Minibinder variants against ribosome-binding factor A

Target, ribosome-binding factor A: MANYRDRRVGQEIMREVNDILNKRIRDPRVQGITITDVRVTGDLQQATIYYSLLSDLASEQQKAQQGLDKAKGLIRKELGQRLTLYKTPELIFERDESVQYGNHIDELIRKLNQGE

Starting minibinder: SSEEYKEALRLAKQAYRLRKLAYELGGIDSERIFTFIIRNAENVADIKDEGEKEKAREKRYNFLKEKNPVAAKLFDALVIVLQ

Structure prediction before any mutation:
């Protein structure tokens, strides 16, 4: 029940942040980033934005994080103009490592087949 | 070909079904992998220049294949269906 409100707000933030990244942020370090999830705190004070890269290289991972952290203020400002919340959440960008765990994908496929 | 498209459609439907199942079974954490696959396919399908589209598709396909061949197949099928 509480999960639905947080998920709805998170999905709205995810949509808006994707649009901001695509249209307003020119830093080449953030190009090609995929936002995979947004988790907001129950008080809506913080939003953790999970992103994935097309690279396992530590240098590319560091550049992406640096670019997002540098752009954080502008992204938050643009987000605040698009949301109807009383206060725009603080943004925390974290790398999503889930795509690196191929075993997880196979496990879910097996569960899908078993639950038929 | 028609048969190739039919198989791509079957696989694309499976990708969306897997995302829904992943969410139902493990919450938003489990969903992320399929969100990554689907969103990357959407991004490639939206590229207008065919040369750039193919380069973007190959980069993503090879990245996913290294992680899991099924993920790469789901991605490729989604690109076919969405473009």
């Amino acid at each position: 029940m509480a999960n639905y409100r947080d998920r709805r707000v998170g999905q709205e933030i995810m949509r808006e942040v994707n649009d901001i990244l695509n249209k307003r942020i020119r830093d080449p370090r953030v190009q090609g980033i995929t936002i995979t999830d947004v988790r907001v705190t129950g008080d809506l004070q913080q939003a953790t934005i999970y992103y994935s890269l097309l690279s396992d290289l530590a240098s590319e991972q560091q550049k992406a994080q640096q670019g997002l952290d540098k752009a954080k203020g502008l992204i938050r400002k643009e987000l605040g103009q698009r949301l109807t919340l009383y206060k725009t959440p603080e943004l925390i960008f974290e790398r999503d490592e889930s795509v690196q765990y191929g075993n997880h994908i196979d496990e879910l496929i097996r569960k899908l087949n078993q639950g038929e | 070909s028609s048969e190739e498209y039919k198989e791509a459609l079957r696989l694309a439907k499976q990708a969306y079904r897997l995302r829904k199942l992943a969410y139902e079974l493990g919450g938003i954490d489990s969903e992320r992998i399929f969100t990554f696959i689907i969103r990357n396919a959407e991004n490639v399908a939206d590229i207008k220049d065919e040369g750039e589209k193919e380069k973007a598709r190959e980069k993503r396909y090879n990245f996913l294949k290294e992680k899991n061949p099924v993920a790469a197949k789901l991605f490729d099928a989604l690109v076919i269906v969405l473009q």

All structures and effects on binding described here come from computation, not from experiment.

1. D29A/F36H changes two residues in the binder's second helix. Asp29 forms a salt bridge with target Arg39, and Phe36 lies against target Thr34, Thr36, Ser52 and Val99. Computed binding goes down, so the starting design remains the current lead. The mutant has no reliable predicted pose. Losing the charge pair or putting a smaller, polar ring on that patch could each be responsible.

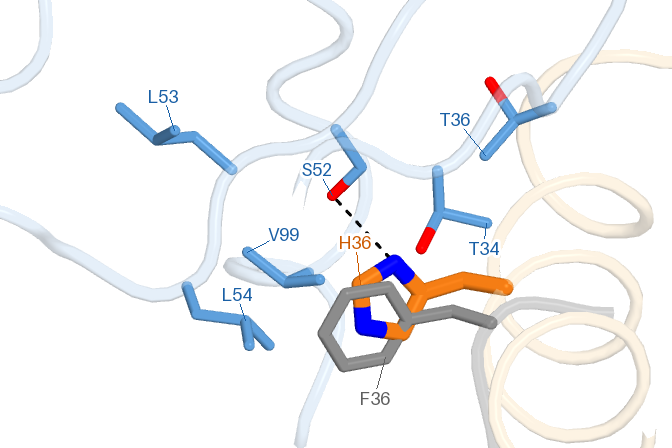
F36H beside target Thr34, Thr36, Ser52 and Val99, with the old side chain gray, the new one orange and target residues blue. These views use one predicted model apiece and draw its polar contacts as dashes; the text goes by what most predictions agree on, which may be fewer bonds.

2. L18A/K20E alters binder helix 1, where Leu18 rests on target Leu112 and Lys20 has no consistent partner. The predicted effect is positive, and this mutant becomes the current lead. Ala18 only grazes target Leu108, Ile109 and Leu112, and Glu20 makes no steady contact here. However, binder Gln14, Arg17 and Val70 gain contacts with target Ile109, Leu112 and Ile105, respectively. A smaller side chain may let the helices settle together, though the charge reversal could also contribute.

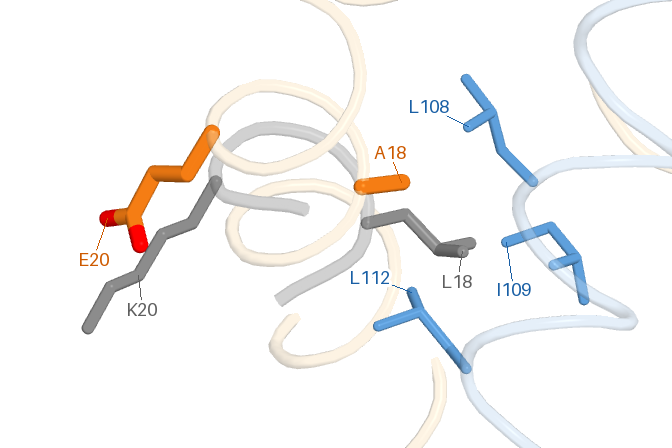
L18A/K20E with target Leu108, Ile109 and Leu112.

3. F36Y/R60M involves two binder residues that touch target Leu54: Arg60 in helix 3, and Phe36, which also covers target Thr34, Thr36, Ser52 and Val99. Computed binding drops, and the mutant cannot be placed with confidence. Tyrosine's hydroxyl may be awkward to bury here, but its effect cannot be separated from the loss of the arginine.

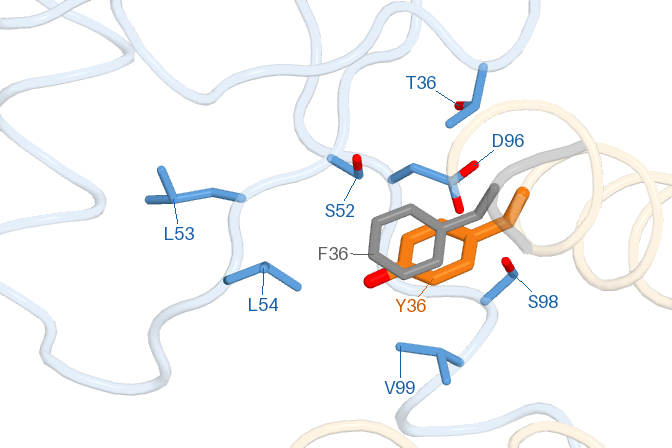
F36Y among target Thr36, Ser52, Leu54 and Val99.

4. S30N/N43K lies in binder helix 2. Ser30 brushes target His104 and Leu108, while Asn43 hydrogen-bonds to target Asn22. Computed binding is about level, and the current lead stays. Asn30 packs more fully on the same pair, and Lys43 bonds to target Thr34 and the backbone of target Ile33. Some packing on target Ser98 and Ile109 disappears, which may cancel the gains.

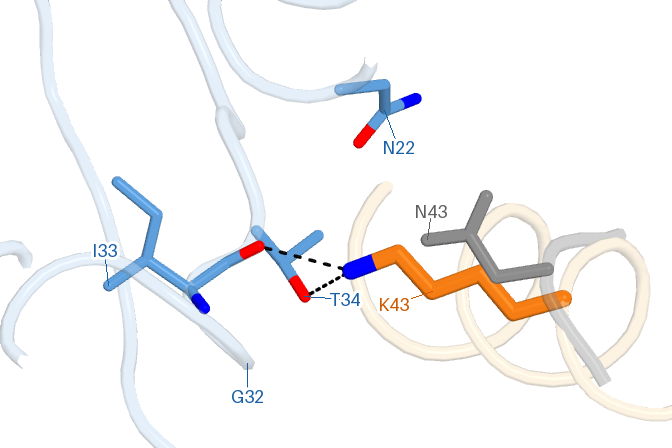
N43K near target Asn22, Gly32, Ile33 and Thr34.

5. N43R/K59L replaces binder Asn43, the partner of target Asn22, and Lys59 in helix 3, which leans on target Leu54. The predicted effect is neutral, so neither substitution is kept. Arg43 preserves the hydrogen bond and Leu59 the packing, suggesting that neither contact depends much on charge.

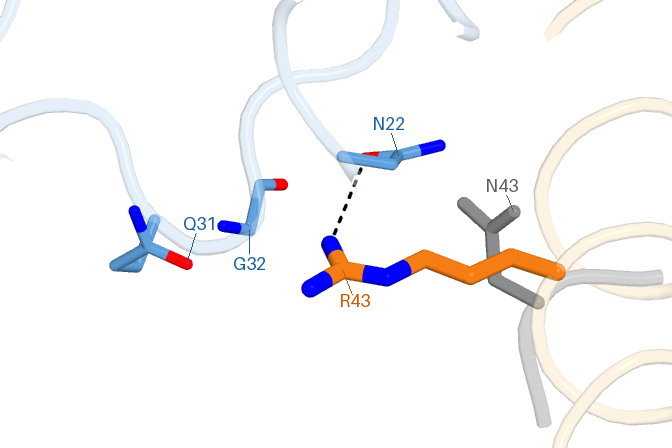
N43R with target Asn22, Gln31 and Gly32.

6. Y23Q/F36Y removes the ring of binder Tyr23, which packs against target Arg7 from helix 1, and adds a hydroxyl to Phe36 on the patch around target Ser52 and Val99. Computed binding goes down sharply, with no dependable pose. Both mutants containing Tyr36 lose ground, which casts suspicion on the hydroxyl. The larger loss here may reflect a contribution from Tyr23.

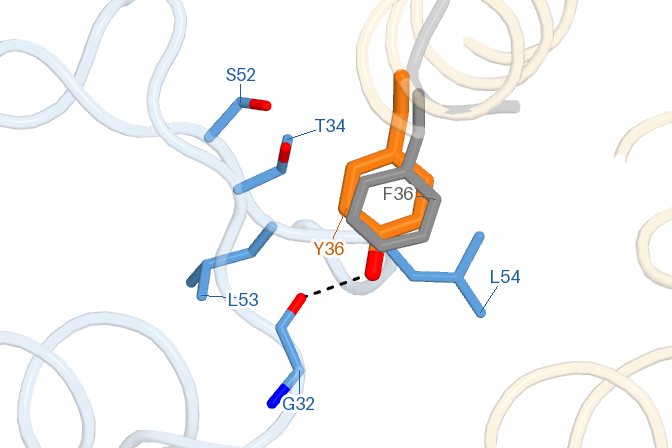
F36Y, with the old binder overlaid on the new pose, near target Thr34, Ser52 and Leu54.

7. G27D/D29I changes binder Gly27, a loop residue with no regular target contact, and Asp29, which in the current lead lies against target Ser98. The predicted effect is strongly positive, and both substitutions are carried forward. Ile29 packs against target Ser98, Tyr101 and His104, while Asp27 lightly touches target His104 and Leu108. Binder Ala22 and Ser30 also gain packing on target Leu108, and binder Ile33 on target Val99. A branched hydrocarbon probably suits these aromatic neighbors better than a carboxylate, which is costly to strip of water, although the loop substitution may share the credit.

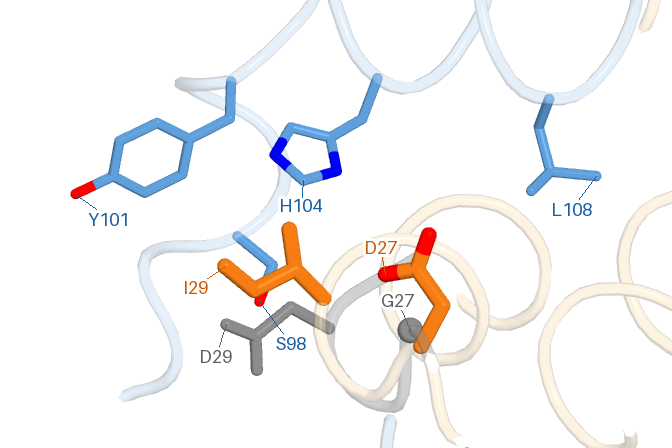
G27D/D29I with target Ser98, Tyr101, His104 and Leu108.

8. I29L/N68K swaps binder Ile29, on target Ser98, Tyr101 and His104, for its isomer. It also replaces binder loop residue Asn68, which touches target Ile105 and hydrogen-bonds to target Asp106 and the Gly102 backbone. Computed binding falls steeply, and no trustworthy pose emerges. Lysine probably cannot reproduce the short amide's bonding geometry, but leucine's different branching may matter too.

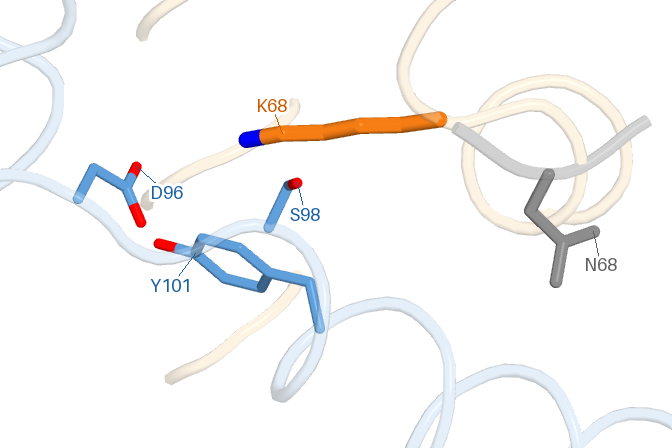
N68K, with the old binder superimposed on the new pose, near target Asp96, Ser98 and Tyr101.

9. I29N/F34M takes binder Ile29 off the same patch and changes Phe34, which reaches from helix 2 to target Ile105, Leu108 and Ile109. The predicted effect is strongly negative. Asn29 hydrogen-bonds to target Ser98 but gives up the packing on the rings, and Met34 only skims target Ile105 and Leu108. The new polar contact apparently cannot pay for thinner nonpolar packing at both positions.

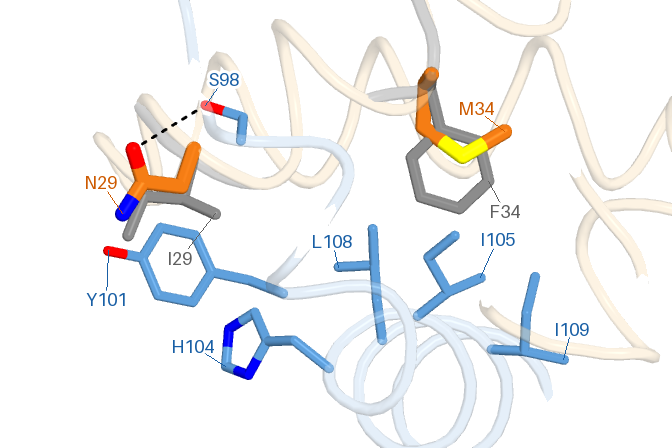
I29N/F34M facing target Ser98, Tyr101, His104, Ile105, Leu108 and Ile109.

10. R39L/N43Y sits farther along binder helix 2, where Arg39 contacts target Asn18 and Thr34, and Asn43 bonds to target Asn22. Computed binding goes up, making this the current lead. Leu39 keeps the Thr34 contact and Tyr43 packs against Asn22. Binder Gln14 and Asp27 gain hydrogen bonds to target Asn113 and His104, respectively, although some packing elsewhere is lost and binder Glu66 comes near the like charge of target Asp56. Less polar side chains may cover this uncharged patch better, but neither substitution is tested alone.

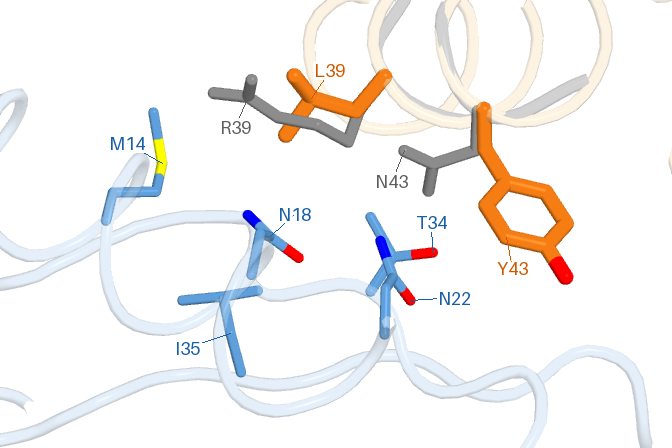
R39L/N43Y beside target Met14, Asn18, Asn22 and Thr34.

11. R17K/F63Y makes two conservative changes to the binder. Arg17 in helix 1 lies on target Leu112, and Phe63 in helix 3 on target Leu54, Ser55 and Val99. Computed binding hardly moves, and the current lead is retained. Lys17 keeps its predecessor's contact, while Tyr63 trades Val99 for packing and a hydrogen bond with target Asp56, seemingly an even exchange.

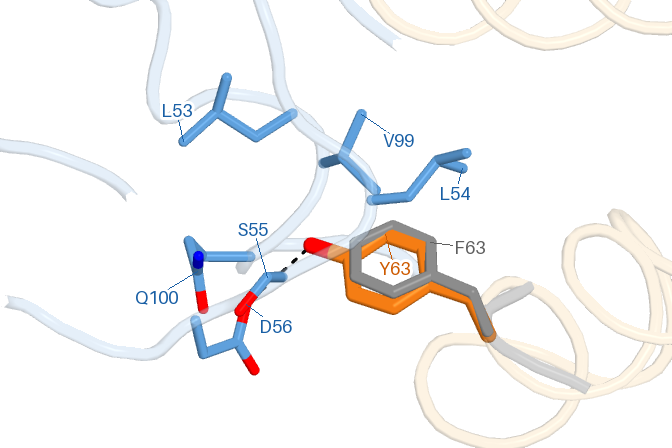
F63Y with target Leu54, Ser55, Asp56 and Val99.

12. I29K/T35S affects binder helix 2, where Ile29 now touches target Ser98 and His104, and Thr35 touches target Met14 and Thr36. The predicted effect is negative. Lys29 still lies along its patch and even reaches target Tyr101, but Ser35 loses Met14, and binder Ile33 loses target Val99. Partly burying a charge and removing threonine's methyl group are both plausible costs.

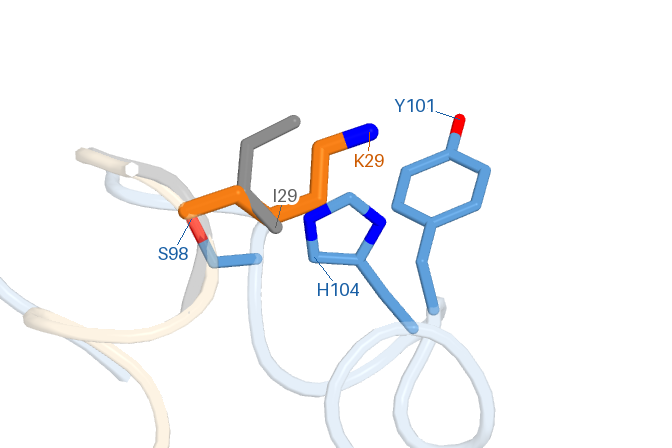
I29K against target Ser98, Tyr101 and His104.

13. S30Y/R32V enlarges binder Ser30, in light contact with target His104, Ile105 and Leu108, and shortens Arg32 on the same helix. That arginine packs on target Tyr50 and forms salt bridges with target Asp37 and Asp96, despite sitting near target Arg39. There is a large drop in computed binding, and the pose is uncertain. Valine cannot pair with the acids, and tyrosine may crowd the target helix.

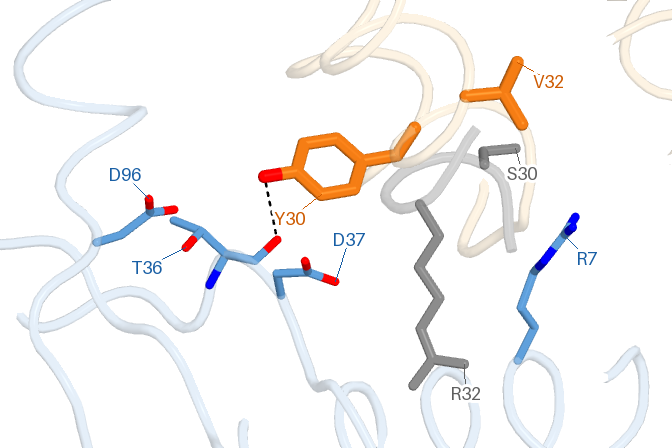
S30Y/R32V, with the old binder laid over the new pose, near target Arg7, Thr36, Asp37 and Asp96.

14. A18L/T35Y adds bulk at binder Ala18, which grazes target Leu108 and Leu112, and at Thr35, next to target Met14 and Thr36. Computed binding is essentially unchanged, and the mutant is set aside. Leu18 packs on target Leu108, Ile109 and Leu112, and Tyr35 adds a hydrogen bond to target Gln11, while binder Phe34 loses Ile109. Added contacts need not bring a net gain, and leucine at position 18 is evidently tolerable in this combination.

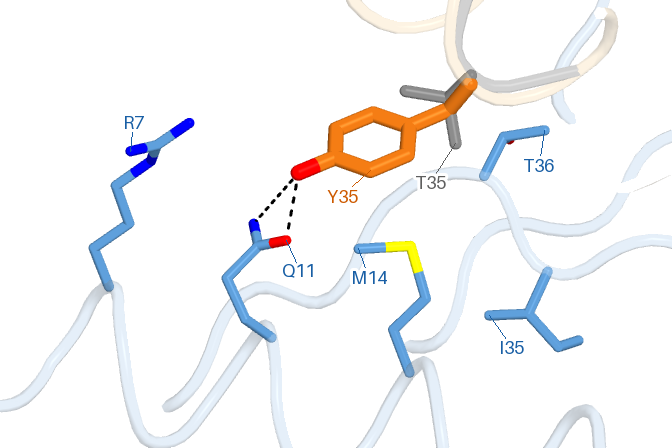
T35Y with target Gln11, Met14 and Thr36.

15. S30F/F63A adds a ring at binder Ser30, close to target His104, Ile105 and Leu108, and removes one at Phe63, which covers target Leu54, Ser55 and Val99. The predicted effect is strongly negative, with no convincing placement of the binder. Both aromatic replacements of Ser30 accompany large losses, consistent with limited room, although removing the Phe63 ring could be enough by itself.

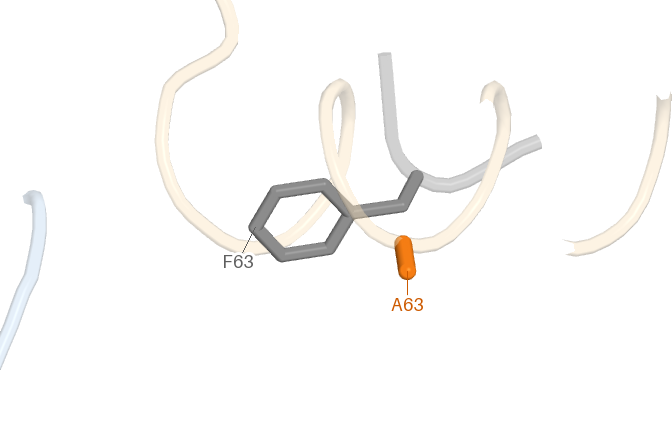
F63A, with the old binder overlaid on the new pose and no target residue near enough to draw.

16. A22E/L74V changes binder Ala22 in helix 1, which sits against target Leu108, and Leu74 in helix 4, which just reaches target Ile109. Computed binding goes far down. Both new residues keep those contacts, but binder Leu21 loses target Leu108 and Leu112, and binder Ile29 loses target His104. A larger, charged group may disrupt this nonpolar seam, and the shorter valine may alter the binder's own packing.

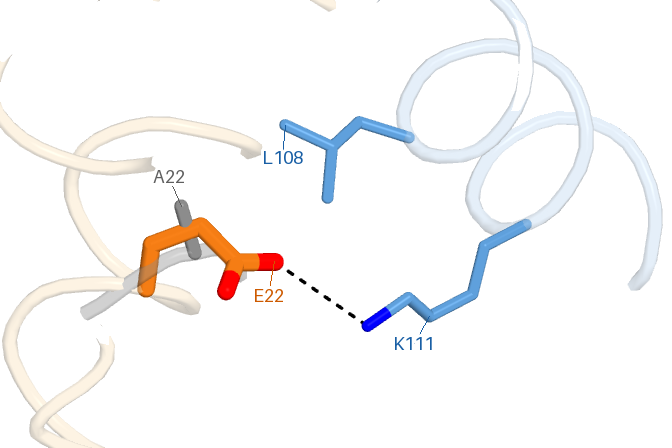
A22E next to target Leu108 and Lys111.

17. L39R/R60A restores arginine at binder position 39, where leucine touches target Thr34, and trims binder Arg60, which rests on target Leu54. Computed binding decreases. Binder Arg39 adds contact with target Met14 and a hydrogen bond to the target's Ile35 backbone, and Ala60 still reaches Leu54. However, binder Asp27, Thr35 and Tyr43 lose their respective interactions with target His104, Met14 and Asn22, which may outweigh the additions.

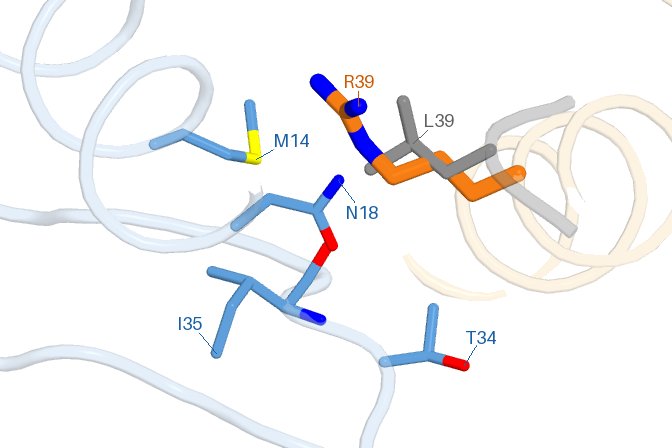
L39R among target Met14, Asn18, Thr34 and Ile35.

18. R17T/F36M replaces binder Arg17, on target Leu112, and Phe36, on target Thr34, Thr36, Ser52 and Val99. The predicted effect is about neutral, leaving the current lead in place. Thr17 holds on to Leu112, and Met36 keeps Ser52 and Val99 while giving up the threonines. Taken with the histidine and tyrosine mutants, this suggests that nonpolar character matters more than a ring at position 36.

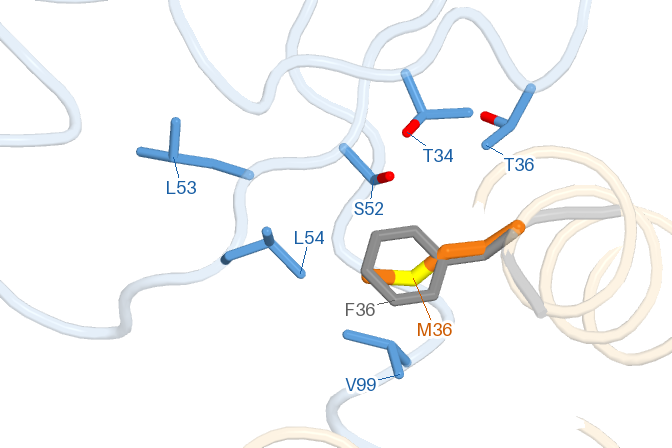
F36M with target Thr34, Thr36, Ser52 and Val99.

19. R32H/F34L shortens binder Arg32, which bridges target Asp37 and Asp96, and Phe34, which spans target Ile105, Leu108 and Ile109. Computed binding goes down by a wide margin. His32 hydrogen-bonds to both acids but forms no salt bridges, and Leu34 retains only Ile105. Weaker charge pairing and reduced hydrophobic coverage are the likely reasons, in unknown proportion.

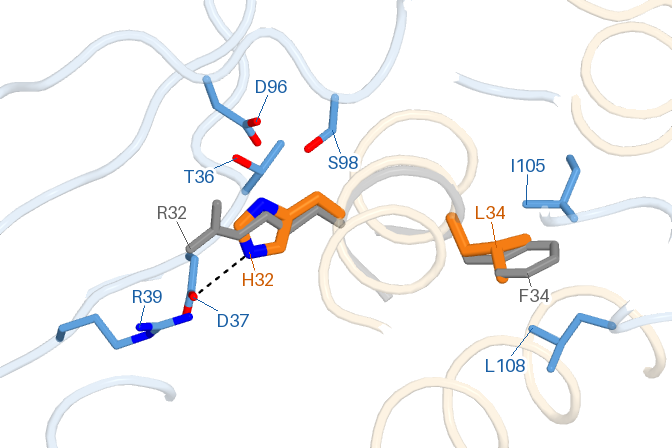
R32H/F34L with target Asp37, Asp96, Ile105 and Leu108.

The best design overall is mutant 10, which carries L18A/K20E/G27D/D29I/R39L/N43Y. Its computed binding is far above that of the start, and its interface is predicted with confidence.

Final sequence: SSEEYKEALRLAKQAYRARELAYELGDIISERIFTFIILNAEYVADIKDEGEKEKAREKRYNFLKEKNPVAAKLFDALVIVLQ

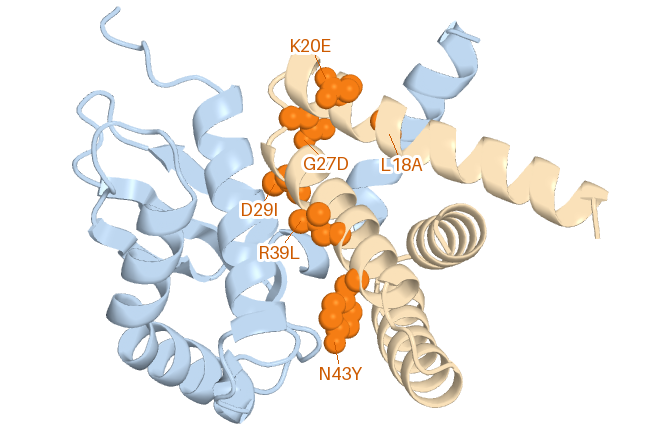
The whole final complex, with the target pale blue, the binder pale orange and side chains that differ from the start as orange spheres.

The predictions favor a binder that covers the target's C-terminal region, from Ser98 to Leu112, with closely fitting nonpolar side chains. Binder Ile29, Ile33 and Phe34 do this from helix 2, and Leu21 and Ala22 from helix 1. The neighboring patch around target Ser52, Leu54 and Val99 suits phenylalanine or methionine at binder position 36 and either phenylalanine or tyrosine at 63. Binder Leu39 and Tyr43 are favored as a pair against target Thr34 and Asn22, while positions 17 and 59 appear permissive.

Around that packing, the favored polar residues are binder Arg32, paired with target Asp37 and Asp96, and binder Asn68, bonded to target Gly102, Asn103 and Asp106. The final model also pairs binder Glu20 and Glu31 with target Arg7, on which binder Tyr23 packs, as well as binder Lys67 with target Asp56 and binder Asp27 with target His104.

Because the substitutions come in pairs, advice on any single position is an inference. With that limit, the predictions argue against polar or charged residues at binder position 29, glutamate at 22, aromatic rings at 30, smaller side chains at 34 or 63, histidine or tyrosine at 36, and replacing Arg32 or Asn68.